Interviewer: How does a binder grip a site where greasy side chains lie among amides and charges that need polar partners? The target is a methyltransferase FkbM domain-containing protein from Sulfolobaceae, possibly a single domain.

Target: MNVRKWFSFEEGEVFVDVGAYIGAYTLRAAKNKCTVYSFEPNPNSFKILSLNVHDNKFDNVKLYNVALGSKEGEVTIELDFDETHVSQSGYRVKILTLDSLKLSRIDLLKIDVEGLENEVLIGAENTLDRTNKVIIEVHEQNRNFVDTKLQGHGLYKLKEELTYPGIYYAMYVRK

Starting minibinder, 77 residues: MVEYEVTVIEGRENPSEITEEELEEFKEIAKKRAERYLKALGLENKPSNVIIEFVFEPDEDSKPGDKPVVIIYIEVV

Predicted structure:
Amino acid sequence: MNVRKWFSFEEGEVFVDVGAYIGAYTLRAAKNKCTVYSFEPNPNSFKILSLNVHDNKFDNVKLYNVALGSKEGEVTIELDFDETHVSQSGYRVKILTLDSLKLSRIDLLKIDVEGLENEVLIGAENTLDRTNKVIIEVHEQNRNFVDTKLQGHGLYKLKEELTYPGIYYAMYVRK
Amino acid sequence: MVEYEVTVIEGRENPSEITEEELEEFKEIAKKRAERYLKALGLENKPSNVIIEFVFEPDEDSKPGDKPVVIIYIEVV
Repeated sequence: MNVRKWFSFEEGEVFVDVGAYIGAYTLRAAKNKCTVYSFEPNPNSFKILSLNVHDNKFDNVKLYNVALGSKEGEVTIELDFDETHVSQSGYRVKILTLDSLKLSRIDLLKIDVEGLENEVLIGAENTLDRTNKVIIEVHEQNRNFVDTKLQGHGLYKLKEELTYPGIYYAMYVRK
Repeated sequence: MVEYEVTVIEGRENPSEITEEELEEFKEIAKKRAERYLKALGLENKPSNVIIEFVFEPDEDSKPGDKPVVIIYIEVV
């Protein structure tokens, strides 16, 4: 899969990693001296992410054990160790919006949130206007919403690549 | 009951400076980190697969002695 090659990190850029998991892209961006903001709601994955960042000695990464969504709040998730499922019982995770962080500029926004990409975008109305490039994992049922939302913020699809049945990555750039 | 899989992932190009001896040294350090990760997660006594990835940057920006980014990945069996 060639999506890994879509990611280019230059010193001084701002990278936002929504759905950072264990930090594969966070660590690449940090190595290249980006300012990095990383979000991972799963507490087990977040622990690994934190350990990976600290053991590689990066101090240019801000880590958030939260979900990003359309409104501030909380959600309860049920954990299979490294997988997250929304449920009525289990672990409580804070929800923030990207807009609540008041970031001044984003050079690259990665969104990989396993079907919740619409909620992240709804919470990013102001943030998307200050974002130069988005790489997003999209579930097919969300294609039209994602295309319309990003285009409405001046971000136009440059390419896409199927990764699994019904799931693709797409890159959007500011015109 | 902990299985270790070590994968070397080169960036866009092969690193020209890594020797077999240096790679084995990196692997030993990474395995000790993985043991600490398992302990921190309460997984010492659970069957797990540990995947250790080494990511090397392209040579054009490399310095002599640059260390790879080490990424540790844990899957509970």

Designer: It begins with a helix and a strand. On binder helix 1, R33, R36 and Y37 gather around target D55. Strand 3 offers hydrophobic side chains and backbone hydrogen bonds to target N52 and N56. Every structure and binding effect here is computed, not measured.

Interviewer: What does the first round give, with V to S at position 69 and V to P at position 70?

Designer: Predicted affinity is about the same. On strand 3, S69 trades packing against target L27 and K31 for a backbone hydrogen bond to K31, while P70 loses the bond to target N56. The binder shifts, and new contacts, including its I71 against target R28, may compensate. The starting design remains the current lead.

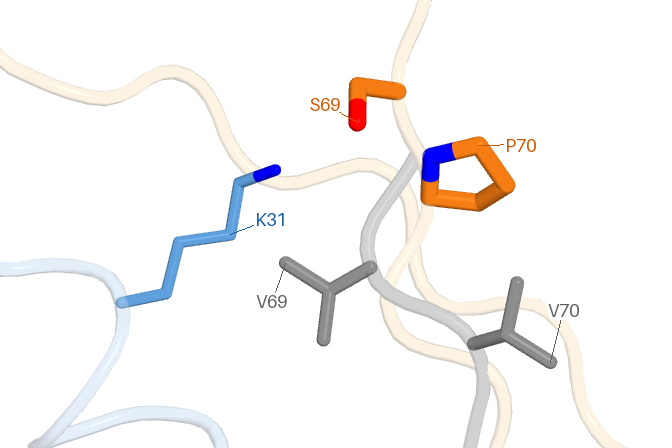
V to S at position 69 and V to P at position 70 near target K31, with old side chains gray, new ones orange and target residues blue. These views use one predicted model apiece and draw its polar contacts as dashes; the description keeps to bonds found in a majority of the models.

Interviewer: And R to H at position 33?

Designer: Computed binding goes down sharply. The helix arginine rests against target D55, whereas the variant has no reliable placement. Histidine, shorter and mostly neutral, probably suits that acidic neighbor less well.

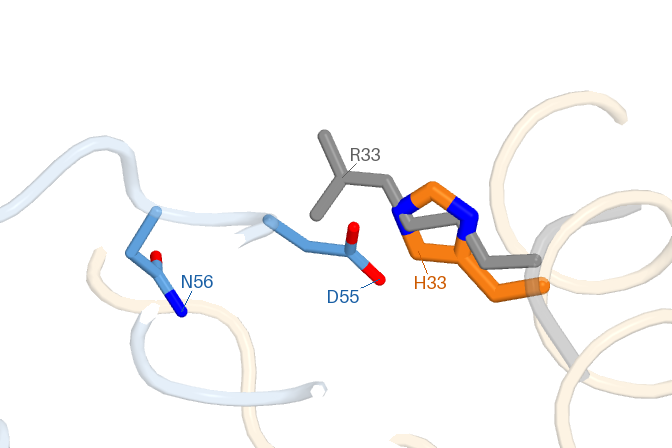
R to H at position 33, with target D55 and N56.

Interviewer: What about L to P at position 43?

Designer: Predicted affinity is lower. This loop leucine touches target F81; proline finds no lasting partner, and the binder moves. That contact also disappears harmlessly in the first round, so proline's backbone constraint may matter more.

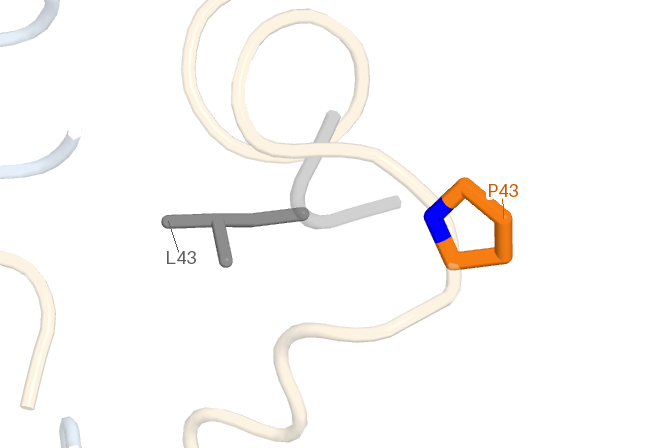
L to P at position 43, with the old binder overlaid on the new pose.

Interviewer: Suppose V to P at position 70 comes alone?

Designer: Computed binding is essentially level. Proline has no amide hydrogen, and the backbone bond to target N56 disappears. In the shifted pose, binder I72 bonds to that asparagine and binder V69 to target K31, perhaps offsetting the loss. The substitution is not kept.

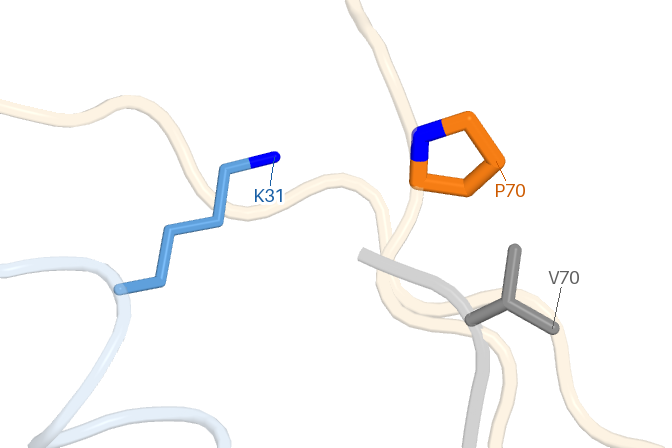
V to P at position 70, with target K31.

Interviewer: How about I to Y at position 72 with E to Y at position 75?

Designer: Predicted affinity is far lower. In the current lead, I72 bonds through its backbone to target N52, and E75 has no regular partner. The variant cannot be placed with confidence. Added rings may disturb strand 3, but neither substitution can be singled out.

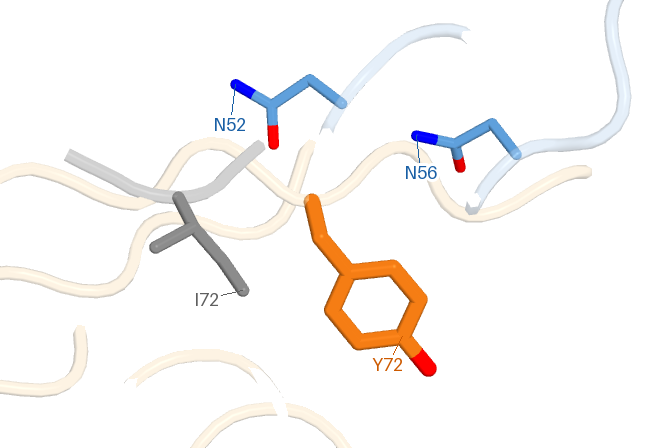
I to Y at position 72, overlaid on the earlier pose beside target N52 and N56.

Interviewer: What follows from V to S at position 70 and I to Q at position 72?

Designer: Computed binding goes down. Both backbone bonds, to target N56 and N52, vanish as the binder shifts. Valine and isoleucine branch at the beta carbon, which favors an extended strand, so replacing them may loosen the geometry those bonds need.

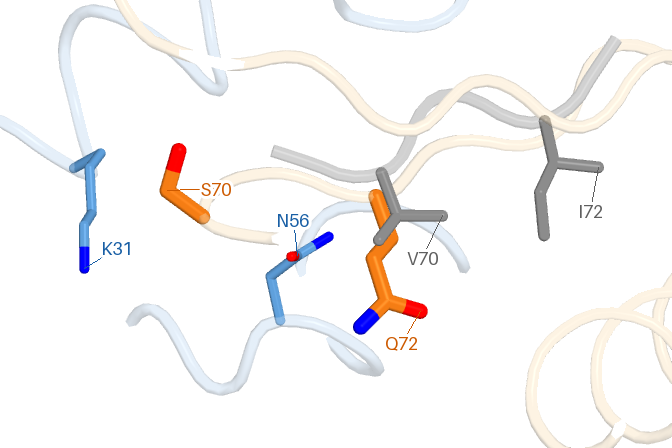
V to S at position 70 and I to Q at position 72, with target K31 and N56.

Interviewer: Take R to N at position 36 with K to E at position 67.

Designer: The pair lowers predicted affinity. Neutral N36 gives up the helix's salt bridge to target D55, while loop position 67 only grazes target K31 with either charge. The missing bridge is the likelier cause, though this round does not isolate it.

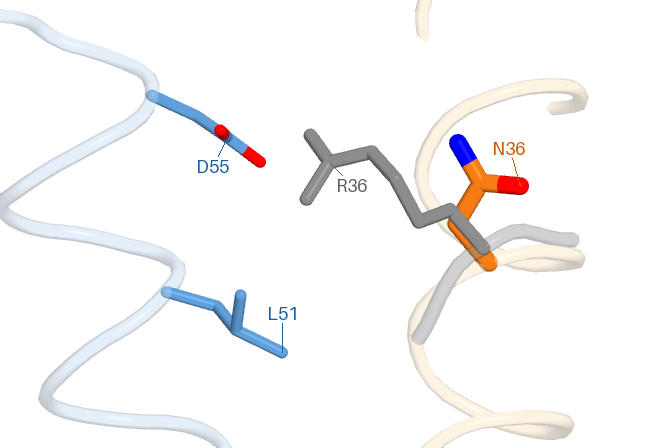
R to N at position 36, with target L51 and D55.

Interviewer: What does G to L at position 11 do?

Designer: It sends computed binding far down. The loop glycine has no persistent target contact, and the variant has no dependable pose, so contacts do not explain this. A bulky hydrophobic group may be unwelcome there.

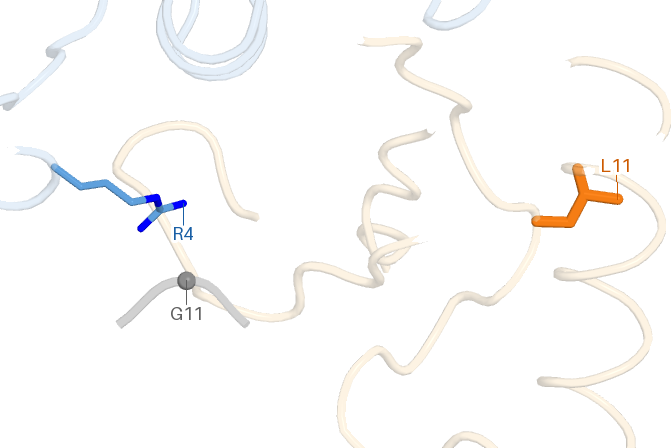
G to L at position 11, overlaid on the earlier pose near target R4.

Interviewer: And Y to R at position 37 with I to F at position 72?

Designer: Predicted affinity comes out lower. Binder Y37 lies against target I48, L51, N52 and D55, combining packing with hydrogen bonds. Arginine retains much of that and forms a salt bridge to D55, but F72 loses the backbone bond to target N52, and the binder sits differently. Either substitution could be responsible.

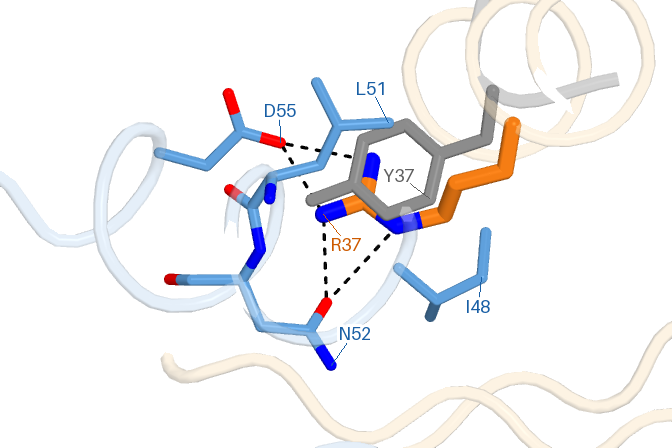
Y to R at position 37, with target I48, L51, N52 and D55.

Interviewer: How does V to K at position 70 fare?

Designer: Computed binding goes down. Lysine only brushes target N56, losing the backbone bond, and binder V69 slips off target L27. Proline loses these too without penalty, so those losses alone cannot explain the result.

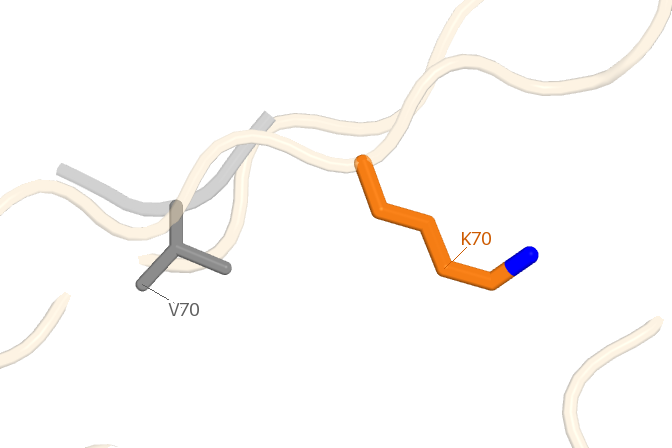
V to K at position 70, with the old binder overlaid on the new pose.

Interviewer: What about R to K at position 33 with I to L at position 71?

Designer: Predicted affinity is much lower. The original residues meet target D55 and the hydrophobic target pair A24 and L27, respectively; the variant yields no trustworthy arrangement. Charge and hydrophobicity are preserved, suggesting that shape matters at one or both positions.

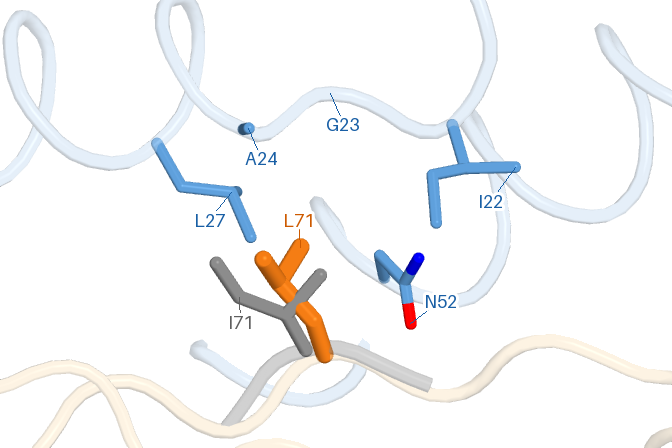
I to L at position 71, with target I22, G23, A24, L27 and N52.

Interviewer: And I to K at position 74?

Designer: Computed binding goes down steeply. This strand isoleucine covers target I48, and with lysine no convincing pose emerges. Burying a charge against that hydrocarbon is probably costly.

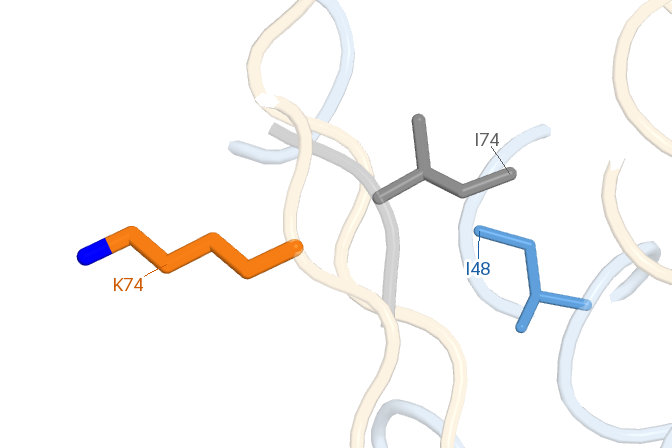
I to K at position 74, overlaid on the earlier pose beside target I48.

Interviewer: What happens with V to A at position 70?

Designer: Predicted affinity is lower, so the starting design is still the current lead. The bond to target N56 goes, and binder V69 and I71 leave target L27 and A24. Alanine's weaker strand preference may let this segment drift.

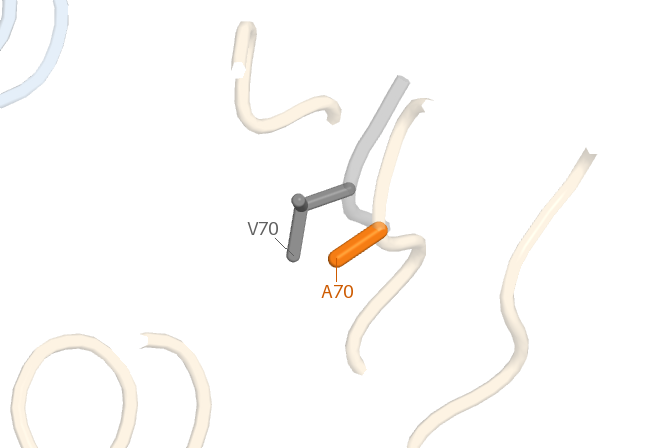
V to A at position 70, with the old binder overlaid on the new pose.

Interviewer: How about N to P at position 14?

Designer: Computed binding goes up, and this becomes the current lead. Neither loop residue holds a target contact, and binder Y73 even loses its packing against target Y21, so contacts offer no explanation. Proline might stiffen the loop in a useful shape.

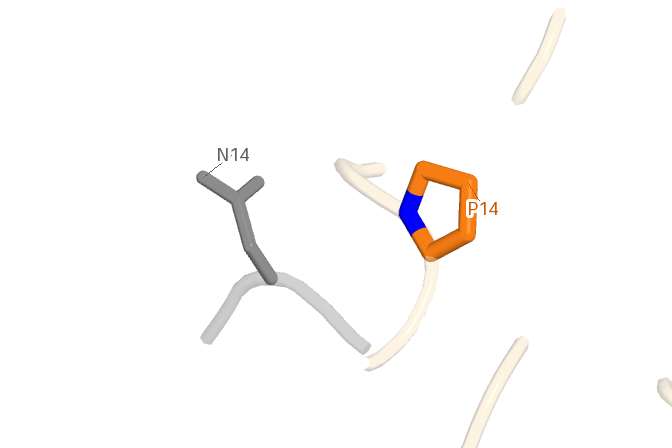
N to P at position 14, with the old binder overlaid on the new pose.

Interviewer: With P14 carried forward, what do R to K at position 33 and V to Y at position 70 give?

Designer: Much lower predicted affinity. The current lead uses these positions to meet target D55 and N56; the variant's placement is uncertain. Every variant replacing R33 fares very poorly, which casts suspicion on lysine, although tyrosine may contribute.

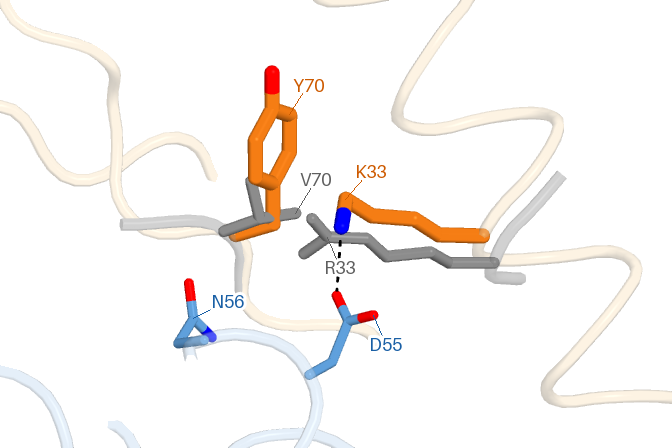
R to K at position 33 and V to Y at position 70, with target D55 and N56.

Interviewer: And G to D at position 11 with V to T at position 70?

Designer: Predicted affinity is higher, and both substitutions join the current lead. Where glycine has no partner, D11 forms a salt bridge with target R4, which leucine cannot do. T70 preserves the backbone bond to target N56, plausibly because threonine is beta-branched like valine. Their separate contributions are unknown.

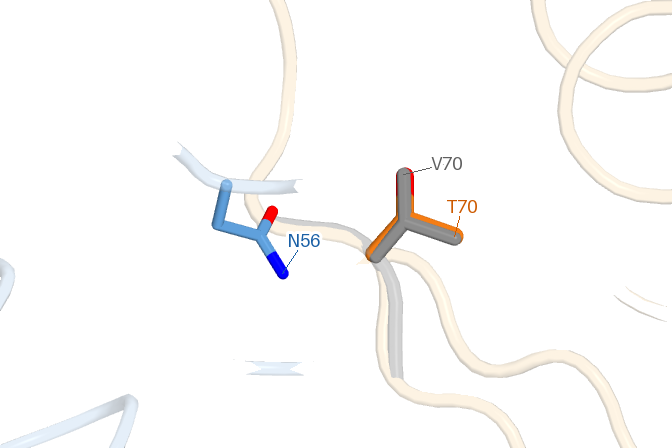
V to T at position 70, with target N56.

Interviewer: Which design is best overall?

Designer: The one carrying D11, P14 and T70, with predicted affinity far higher than at the start and a confidently modelled interface.

Final sequence: MVEYEVTVIEDREPPSEITEEELEEFKEIAKKRAERYLKALGLENKPSNVIIEFVFEPDEDSKPGDKPVTIIYIEVV

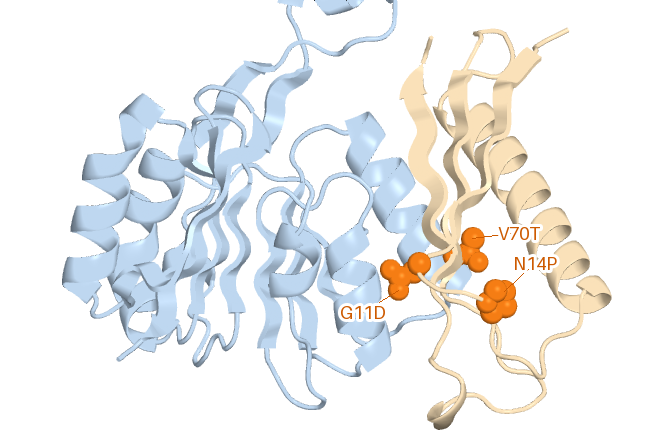
The whole final complex, with the target pale blue, the binder pale orange and side chains that differ from the start as orange spheres.

Interviewer: So what does this target want from a binder?

Designer: The predictions favor arginines at binder positions 33 and 36 around target D55, and tyrosine at 37 for both packing and hydrogen bonds. They favor hydrophobic side chains at 41 and 74 against target I48, and at 69, 71 and 73 over target L27, A24 and I22. Beta-branched residues at 70 and 72 appear to support the backbone bonds to target N56 and N52. In the best design, binder acids D11 and E53 pair with target R4, binder E57 pairs with target K31, and proline suits loop position 14.

The predictions argue against replacing binder R33, putting lysine at 74, leucine at 11 or proline at 43, and using alanine or lysine at 70. Aromatic or polar replacements at 72 also look unfavorable, though that evidence comes only from paired substitutions.